# Shaping a nanobody interface on a plant microtubule-associated protein

The target was 65-kDa microtubule-associated protein 5 from flowering plants, possibly just one domain of it.

Target sequence: MKELVFKRQNELEEIYRGVHMDVNSDAARQLLINLIESGDVDLSNLLSSMDDEITKAKQEALSRKDILDKVEKWKHASEEEKWLDDYEKVNLI

The site was mostly helical, with leucine-rich patches, short loops and a polar rim. The binder was a nanobody, numbered here sequentially along its chain rather than by an antibody scheme.

Starting design: DVQLVESGGGLVQPGGSLRLSCAASESISSIKFLAWYRQGPGEQRELVAVITSGGTRVYADSVKGRFTISRDNAKNMVYLLMSNLRPEDTAVYYCNRWFAPPWGQGTQVTVSS

Structure prediction before any mutation:
């Protein structure tokens, strides 16, 4: 079960690297070890929480990909070149 | 999805204390793991503290014994009490669910004489 926790951590780290939200891997892994060794946490609850966040992170990455794909289609069909960041500037609060 | 907004940062002298606050837009009582991160100048974001819904707290070695994370489910607040502050604690501090990226603006803590 500890191995499954670190596999989940690996997956989260890869997703967050792709969206430029990296965190220090050594610090994150050390806190995971400390929590597991405390004996105060149910590993099933920990895995469930990690799986929930992986699902949310994948949805966020898919949304970003969908926006990028639409920008590519607009670039191919449009007389004007528009970058995703220009589109985001128009849509930012 | 819950929004978490950090506050309470500022300029403090070495050896000083500061309490950071994190306000949630929705109830945090069902959130199993809440965390504080920080990012110093030129550094990666670093996980510094985690608190579970059961009240278990874990800390990075660099802050253990000086920082205390807490949560108040009735007020939908997470806190980080920082004491005996050092210049290397200078960073933008972020609060979020553990394993979620720190998407907020954060709150700046500067430790300087």
């Amino acid at each position: 079960m500890k191995e499954l926790v670190f596999k989940r951590q690996n997956e989260l780290e890869e997703i967050y690297r792709g969206v430029h939200m990296d965190v220090n891997s050594d610090a994150a892994r050390q806190l995971l070890i400390n929590l597991i060794e405390s004996g105060d946490v149910d590993l099933s609850n920990l895995l469930s929480s990690m799986d929930d966040e992986i699902t949310k992170a994948k949805q966020e990455a898919l949304s970003r990909k969908d926006i990028l794909d639409k920008v590519e289609k607009w670039k191919h069909a449009s007389e004007e070149e528009k970058w995703l960041d220009d589109y985001e500037k128009v849509n930012l609060i | 999805d819950v929004q978490l907004v950090e506050s309470g940062g500022g300029l403090v002298q070495p050896g000083g204390s500061l309490r950071l606050s994190c306000a949630a837009s929705e109830s945090i009582s069902s959130i199993k793991f809440l965390a504080w991160y920080r990012q110093g100048p030129g550094e990666q974001r670093e996980l510094v503290a985690v608190i579970t819904s059961g009240g278990t707290r874990v800390y990075a070695d660099s802050v253990k014994g000086r920082f205390t994370i807490s949560r108040d489910n009735a007020k939908n607040m997470v806190y980080l009490l920082m004491s005996n502050l050092r210049p290397e604690d200078t960073a933008v501090y972020y609060c979020n669910r553990w394993f979620a990226p720190p998407w907020g603006q954060g709150t700046q803590v500067t430790v300087s004489s």

At the start, the binder's CDR1 and CDR2 loops lay around target Leu35, CDR3 reached toward Leu12, Tyr16 and Glu53, and the framework met the target loop from Met21 to Asn24. All structures were modeled, so every effect on binding was a prediction, not a measurement. Each trial was compared with the working design, the best one up to that point. Swaps always refer to binder residues.

## The three loops against the helices

Trial 1 combined Lys32 to Gln, Phe33 to Ile and Val58 to Ile. Computed binding stayed about level, and the swaps were dropped. Gln32 made hydrogen bonds to target Asn45 and the Asp42 backbone, where lysine had made little contact. The smaller Ile33 kept target Leu35 and Val41 but lost Leu46 and Ser49, and Ile58 lost Leu31. Polar gains may have offset the lost packing.

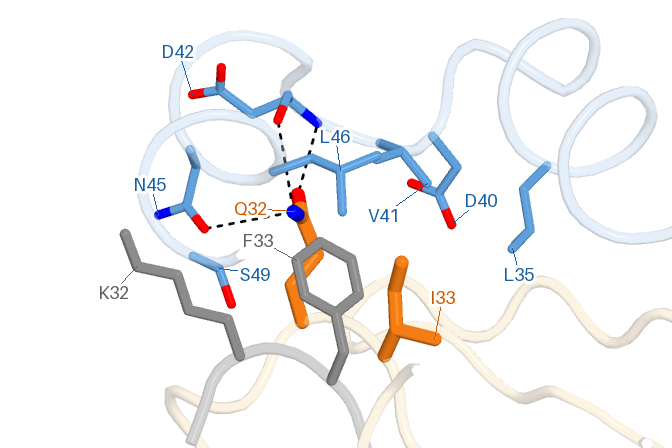
Phe33 to Ile and Lys32 to Gln near target Leu35, Asp42 and Asn45, with old side chains gray, new ones orange and target residues blue. Only one of the repeated predictions is pictured each time, with dashes for its possible hydrogen bonds; the description keeps to bonds found in a majority of the models.

Trial 2 changed Phe33 to Trp, Phe99 to Met and Ala100 to Leu, and computed binding went down sharply. The variant had no reliable placement on the target, so its contacts were unknown. The original Phe99 had rested against target Leu12, Leu32, Leu46, Met50 and Glu53, with its backbone hydrogen-bonded to Tyr16. Flexible methionine may have filled that pocket poorly, though the two bulkier swaps could also have interfered.

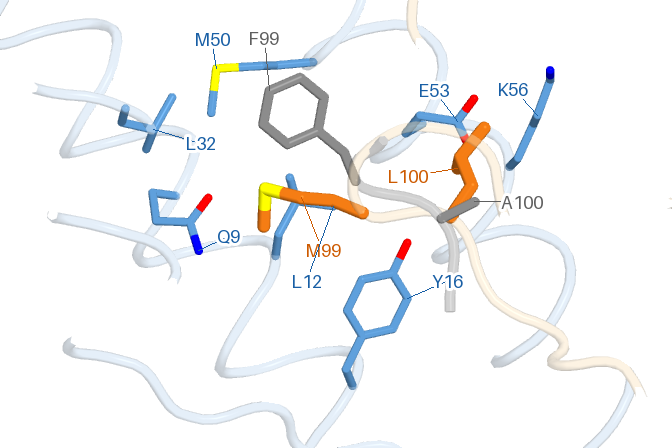
Phe99 to Met and Ala100 to Leu, overlaid on the earlier pose near target Leu12, Tyr16 and Glu53.

Trial 3 brought Thr56 to Ser, Phe99 to Ile and Pro101 to Arg. Again computed binding fell steeply, and the docking was uncertain. Thr56 had touched target Asp40, and Pro101 had leaned on Tyr16 and Met21. Losing the ring at 99 and placing a charge by those largely nonpolar residues were both plausible costs.

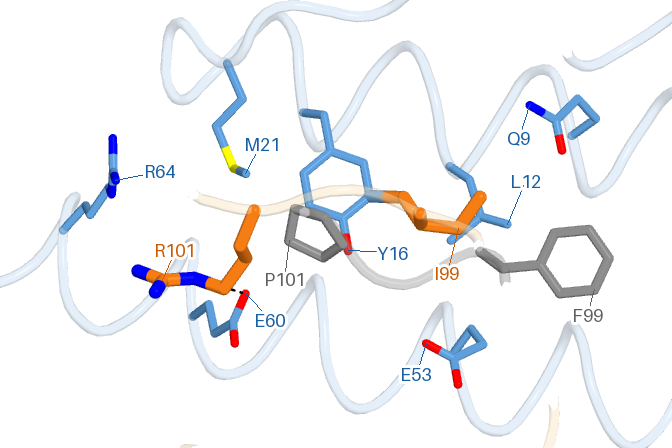
Phe99 to Ile and Pro101 to Arg near target Leu12, Tyr16, Met21 and Glu60.

In trial 4, Lys32 to Arg, Val50 to Gln and Phe99 to Gln sent computed binding far down, with no trustworthy model of the complex. Lys32 and Val50 had only grazed the target, making the polar amide in Phe99's oily pocket the likeliest cause. The starting sequence remained the working design.

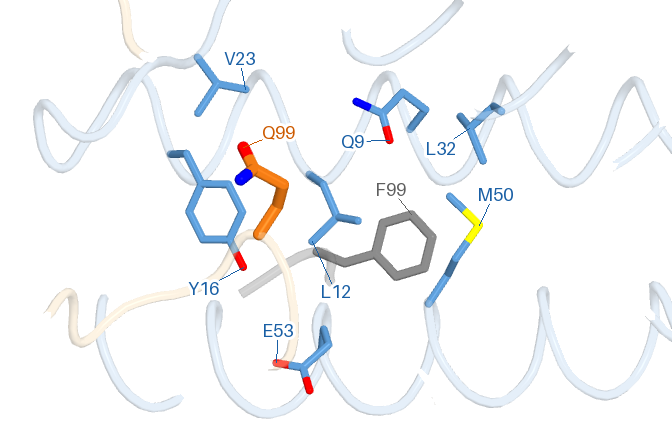
Phe99 to Gln, overlaid on the earlier pose among target Leu12, Tyr16, Leu32 and Met50.

## The far end of CDR3 and the surface around Leu35

Trial 5 changed Tyr59 to Ala, Pro101 to Ile and Pro102 to Phe. Computed binding went up, and this became the working design. Ile101 kept proline's contacts with target Tyr16 and Met21 and added Ala57, suggesting that a larger hydrophobic side chain covered this patch better. Ala59 and Phe102 made only glancing contact. In the framework, binder Arg45 gained a backbone hydrogen bond with target Asp22. This trial alone could not divide the credit among the swaps.

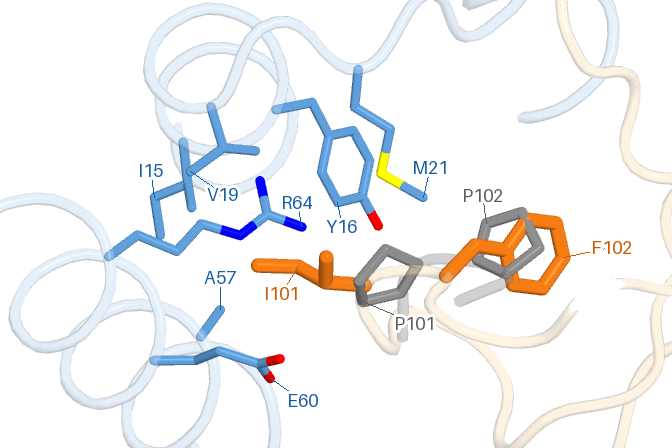
Pro101 to Ile and Pro102 to Phe beside target Tyr16, Met21, Ala57 and Arg64.

Trial 6 made one swap, Val58 to Arg, which raised computed binding and was kept. Like valine, arginine packed against target Leu31 and Leu35, but its tip also formed hydrogen bonds to Asn34 and Ser38 and a salt bridge with Asp40. A long nonpolar stem with a charged end appeared to suit this boundary between oily and polar surface.

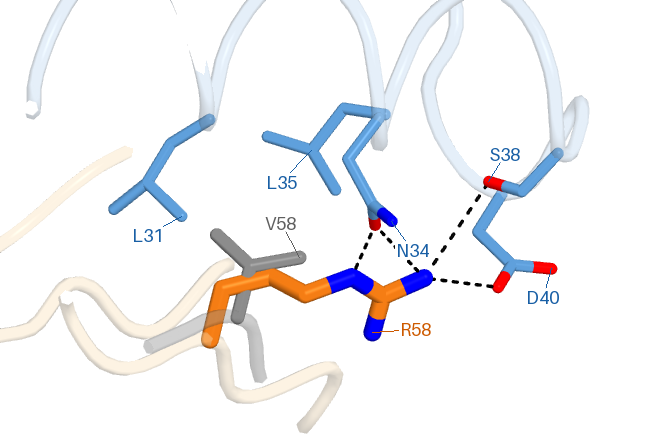
Val58 to Arg among target Leu31, Asn34, Leu35, Ser38 and Asp40.

With Phe33 to Tyr in trial 7, computed binding went down, and phenylalanine stayed. Tyrosine kept target Val41, Leu46 and Ser49 and gained a hydrogen bond to the Leu46 backbone, but lost Asn45. Binder Arg97 also lost its packing against target Glu53. The new bond evidently did not guarantee a gain, though the cause of the drop was unclear.

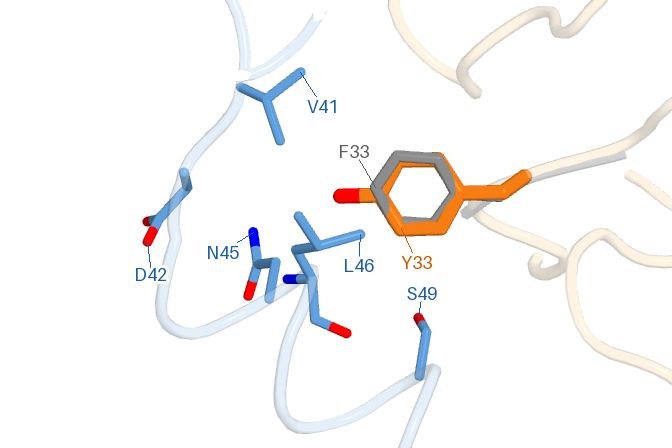
Phe33 to Tyr beside target Val41, Asn45, Leu46 and Ser49.

Trial 8 reversed an earlier swap with Phe102 to Pro. Computed binding dropped, so the swap was set aside. In the working design, Phe102 had settled against target Glu60 and Arg64, whereas proline reached only Glu60. Binder Phe33 also lost target Val41 and Asn45, so the cost may have spread beyond CDR3.

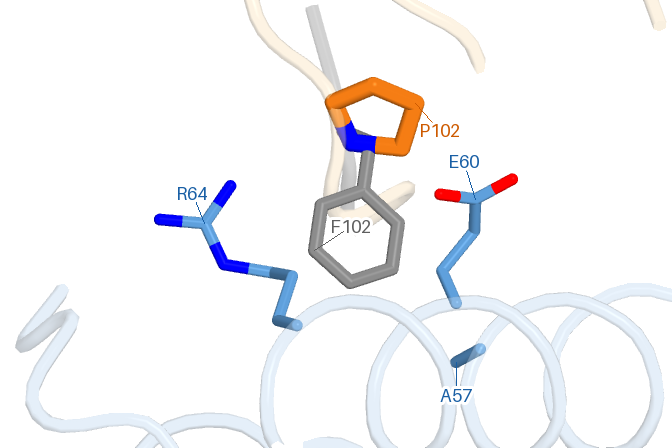
Phe102 to Pro near target Ala57, Glu60 and Arg64.

Trial 9 combined Ala59 to Tyr, Trp98 to Met and Phe102 to Pro. Up went computed binding, and all three swaps entered the working design. Met98 touched only target Leu35, where tryptophan had also covered Leu31 and Leu32. Pro102 now lay against target Met21 and Val23, binder Phe33 regained Leu35, and binder Trp103 gained Val19, while Tyr59 stayed peripheral. Perhaps a slimmer residue at 98 let CDR3 settle differently, but it was never tested alone. The proline swap, costly by itself, evidently depended on its context.

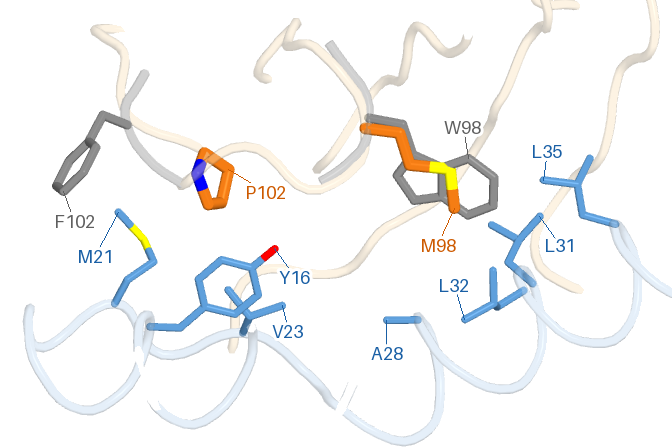
Trp98 to Met and Phe102 to Pro with target Met21, Val23, Leu31, Leu32 and Leu35.

## The Leu12 pocket and its polar rim

Trial 10 introduced Lys32 to Phe, Tyr59 to Gln and Phe99 to Ile. Computed binding plunged, and the variant could not be placed with confidence. The swaps removed the amine by which Lys32 had come to hydrogen-bond with target Asn45, along with the ring at 99. Isoleucine is hydrophobic, but may have been too short and branched for that pocket.

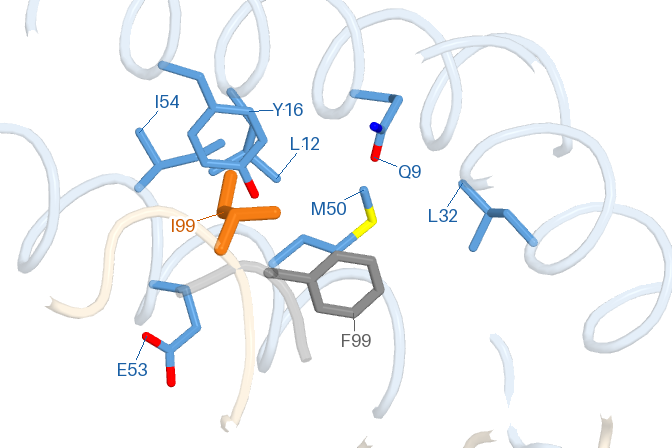
Phe99 to Ile, overlaid on the earlier pose near target Leu12, Tyr16, Leu32 and Met50.

Trial 11 tested Phe99 to Tyr alone, and computed binding went down a long way. Tyrosine kept target Leu12, Met50, Glu53 and the backbone bond to Tyr16, and gained a hydrogen bond to Gln9. However, it lost Leu32 and Leu46. The hydroxyl seemed to draw the ring toward a polar partner and away from the leucines, so even this conservative swap was rejected.

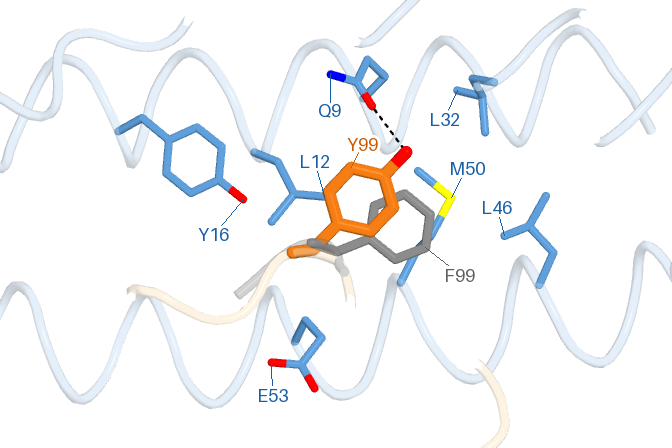
Phe99 to Tyr among target Gln9, Leu12, Leu32, Leu46 and Met50.

In trial 12, Phe33 to His, Arg58 to Lys and Arg97 to Tyr lowered computed binding greatly. His33 hydrogen-bonded to target Ser49 but gave up Leu35 and Val41, and Lys58 traded Ser38 for Leu31. Tyr97 still touched target Glu53 but could not form arginine's salt bridge. Relief from the like charge of nearby target Lys56 apparently did not make up for the combined losses.

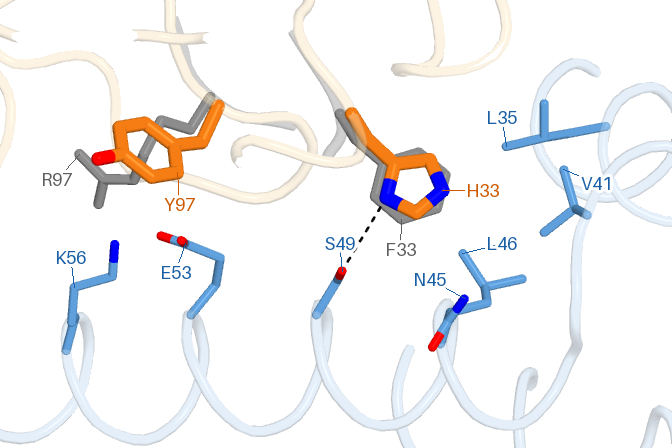
Phe33 to His and Arg97 to Tyr near target Leu35, Ser49, Glu53 and Lys56.

## The patches around Met21 and Leu46

Trial 13 changed Arg58 to Gln, Tyr59 to Phe and Ile101 to Asp. A large fall in computed binding followed. Ile101 had by then spanned target Tyr16, Val19, Met21, Ala57 and Glu60. Aspartate formed a salt bridge with Arg64 but lost Val19, Ala57 and Glu60. Gln58 lost target Ser38, Phe59 remained marginal, and binder Gln44 lost its hydrogen bonds to target Asp22 and Asn24. A charge on the hydrophobic patch was a likely contributor.

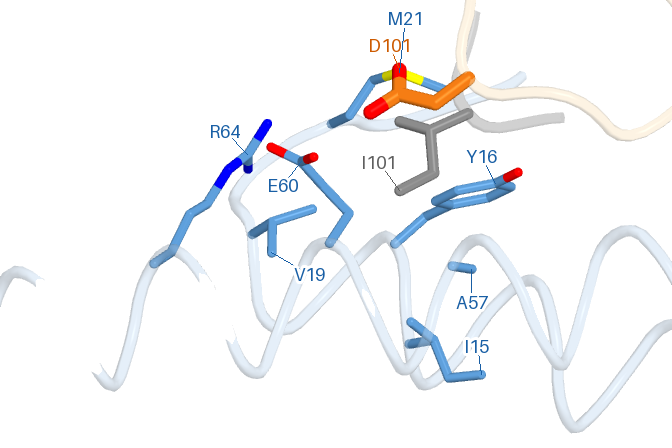
Ile101 to Asp beside target Tyr16, Val19, Met21 and Arg64.

Trial 14 retried Phe33 to Tyr on the newer working design. Computed binding held steady, and the swap was not adopted. Tyrosine matched phenylalanine's contacts with target Leu35, Val41, Leu46 and Ser49, while binder Lys32 lost its bond to Asn45. The hydroxyl thus offered no advantage in either background.

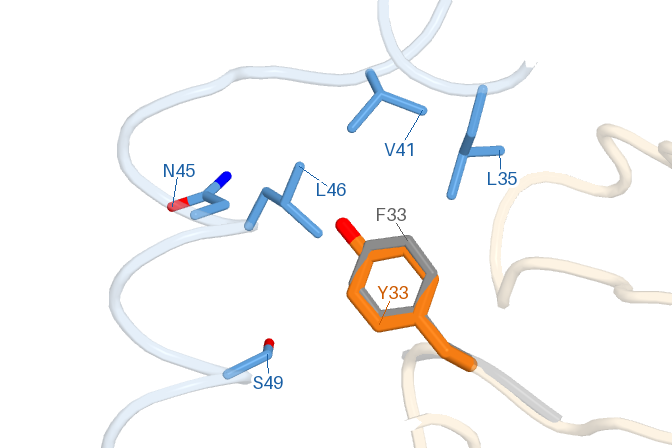
Phe33 to Tyr with target Leu35, Val41, Leu46 and Ser49.

Trial 15 restored a starting residue with Ile101 to Pro, and computed binding went down steeply. Proline kept only target Tyr16 from isoleucine's broad patch, and binder Gln44 again lost its bonds to Asp22 and Asn24. This single swap showed that Ile101 mattered to the prediction, probably both by packing and by helping to seat the framework against the target loop.

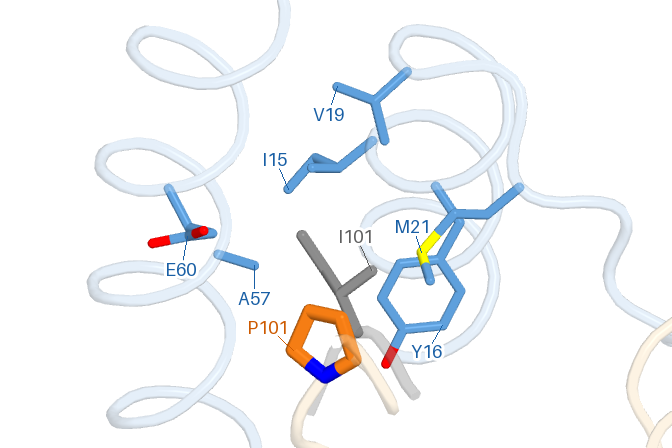
Ile101 to Pro near target Tyr16, Val19, Met21, Ala57 and Glu60.

## The center of CDR3

Trial 16 combined Arg58 to Tyr, Met98 to Leu and Phe99 to Tyr. Computed binding sank far below that of the working design, and no dependable complex emerged. Arg58 and Met98 had both lain against target Leu35, but their replacements could not be judged, since Tyr99 alone had already caused a large drop.

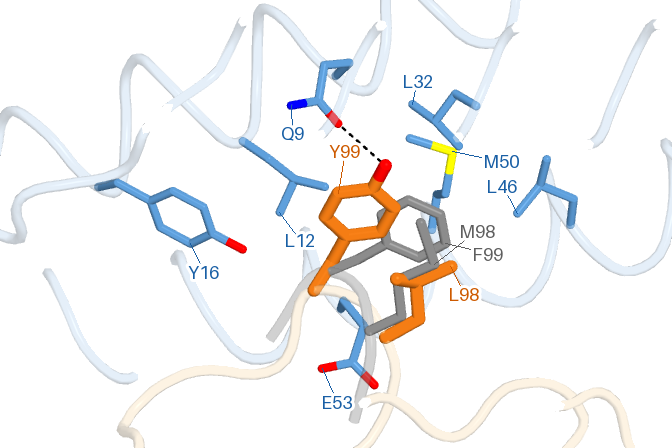
Phe99 to Tyr and Met98 to Leu near target Gln9, Leu12, Leu32 and Leu46.

Trial 17 changed Arg97 to Ile, Met98 to Leu and Phe99 to Ile. Computed binding went down heavily, with the binder's position unresolved. The swaps removed both the charge that paired with target Glu53 and the ring in the Leu12 pocket, and aliphatic side chains apparently could not stand in for the pair.

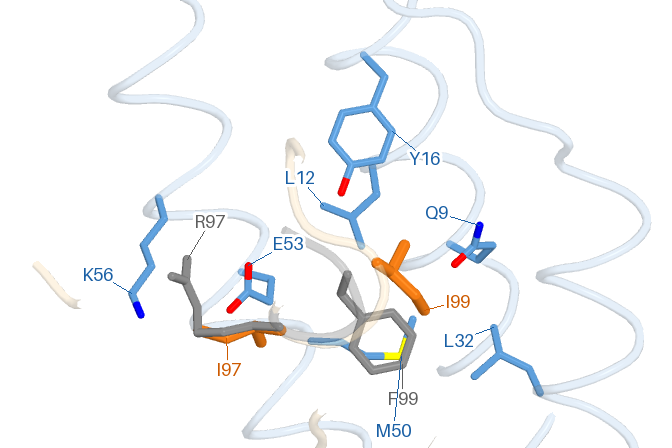
Phe99 to Ile and Arg97 to Ile near target Leu12, Met50, Glu53 and Lys56.

## The whole interface

The best design was the one from trial 9, with a confidently modeled interface and computed binding far above the start. Its net swaps were Val58 to Arg, Trp98 to Met and Pro101 to Ile.

Final design: DVQLVESGGGLVQPGGSLRLSCAASESISSIKFLAWYRQGPGEQRELVAVITSGGTRRYADSVKGRFTISRDNAKNMVYLLMSNLRPEDTAVYYCNRMFAIPWGQGTQVTVSS

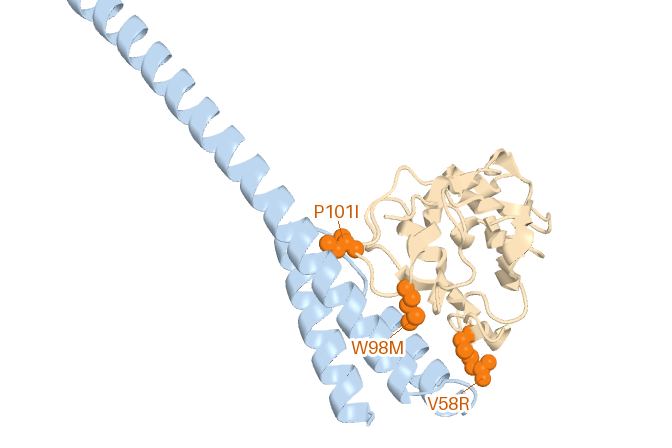
The final complex, with the target pale blue, the binder pale orange and side chains that differ from the start as orange spheres.

The predictions favored two hydrophobic anchors in CDR3: Phe99 in the pocket of target Leu12, Leu32, Leu46 and Met50, and Ile101 across Tyr16, Val19, Met21 and Ala57. They also favored phenylalanine at 33 against target Leu35 and Leu46, and accommodated a slim methionine at 98 alongside Pro102.

At the rim, the favored designs carried Arg97 opposite target Glu53 and Arg58 beside Asn34 and Ser38, although Arg58's salt bridge came and went between models. Framework Gln44 and Arg45 supplied hydrogen bonds to the target loop at Asp22 and Asn24.

The models argued against replacing Phe99, even with tyrosine, and against proline or, less directly, a charge at 101. On this target, they favored keeping hydrophobic packing over trading it for a new hydrogen bond or salt bridge.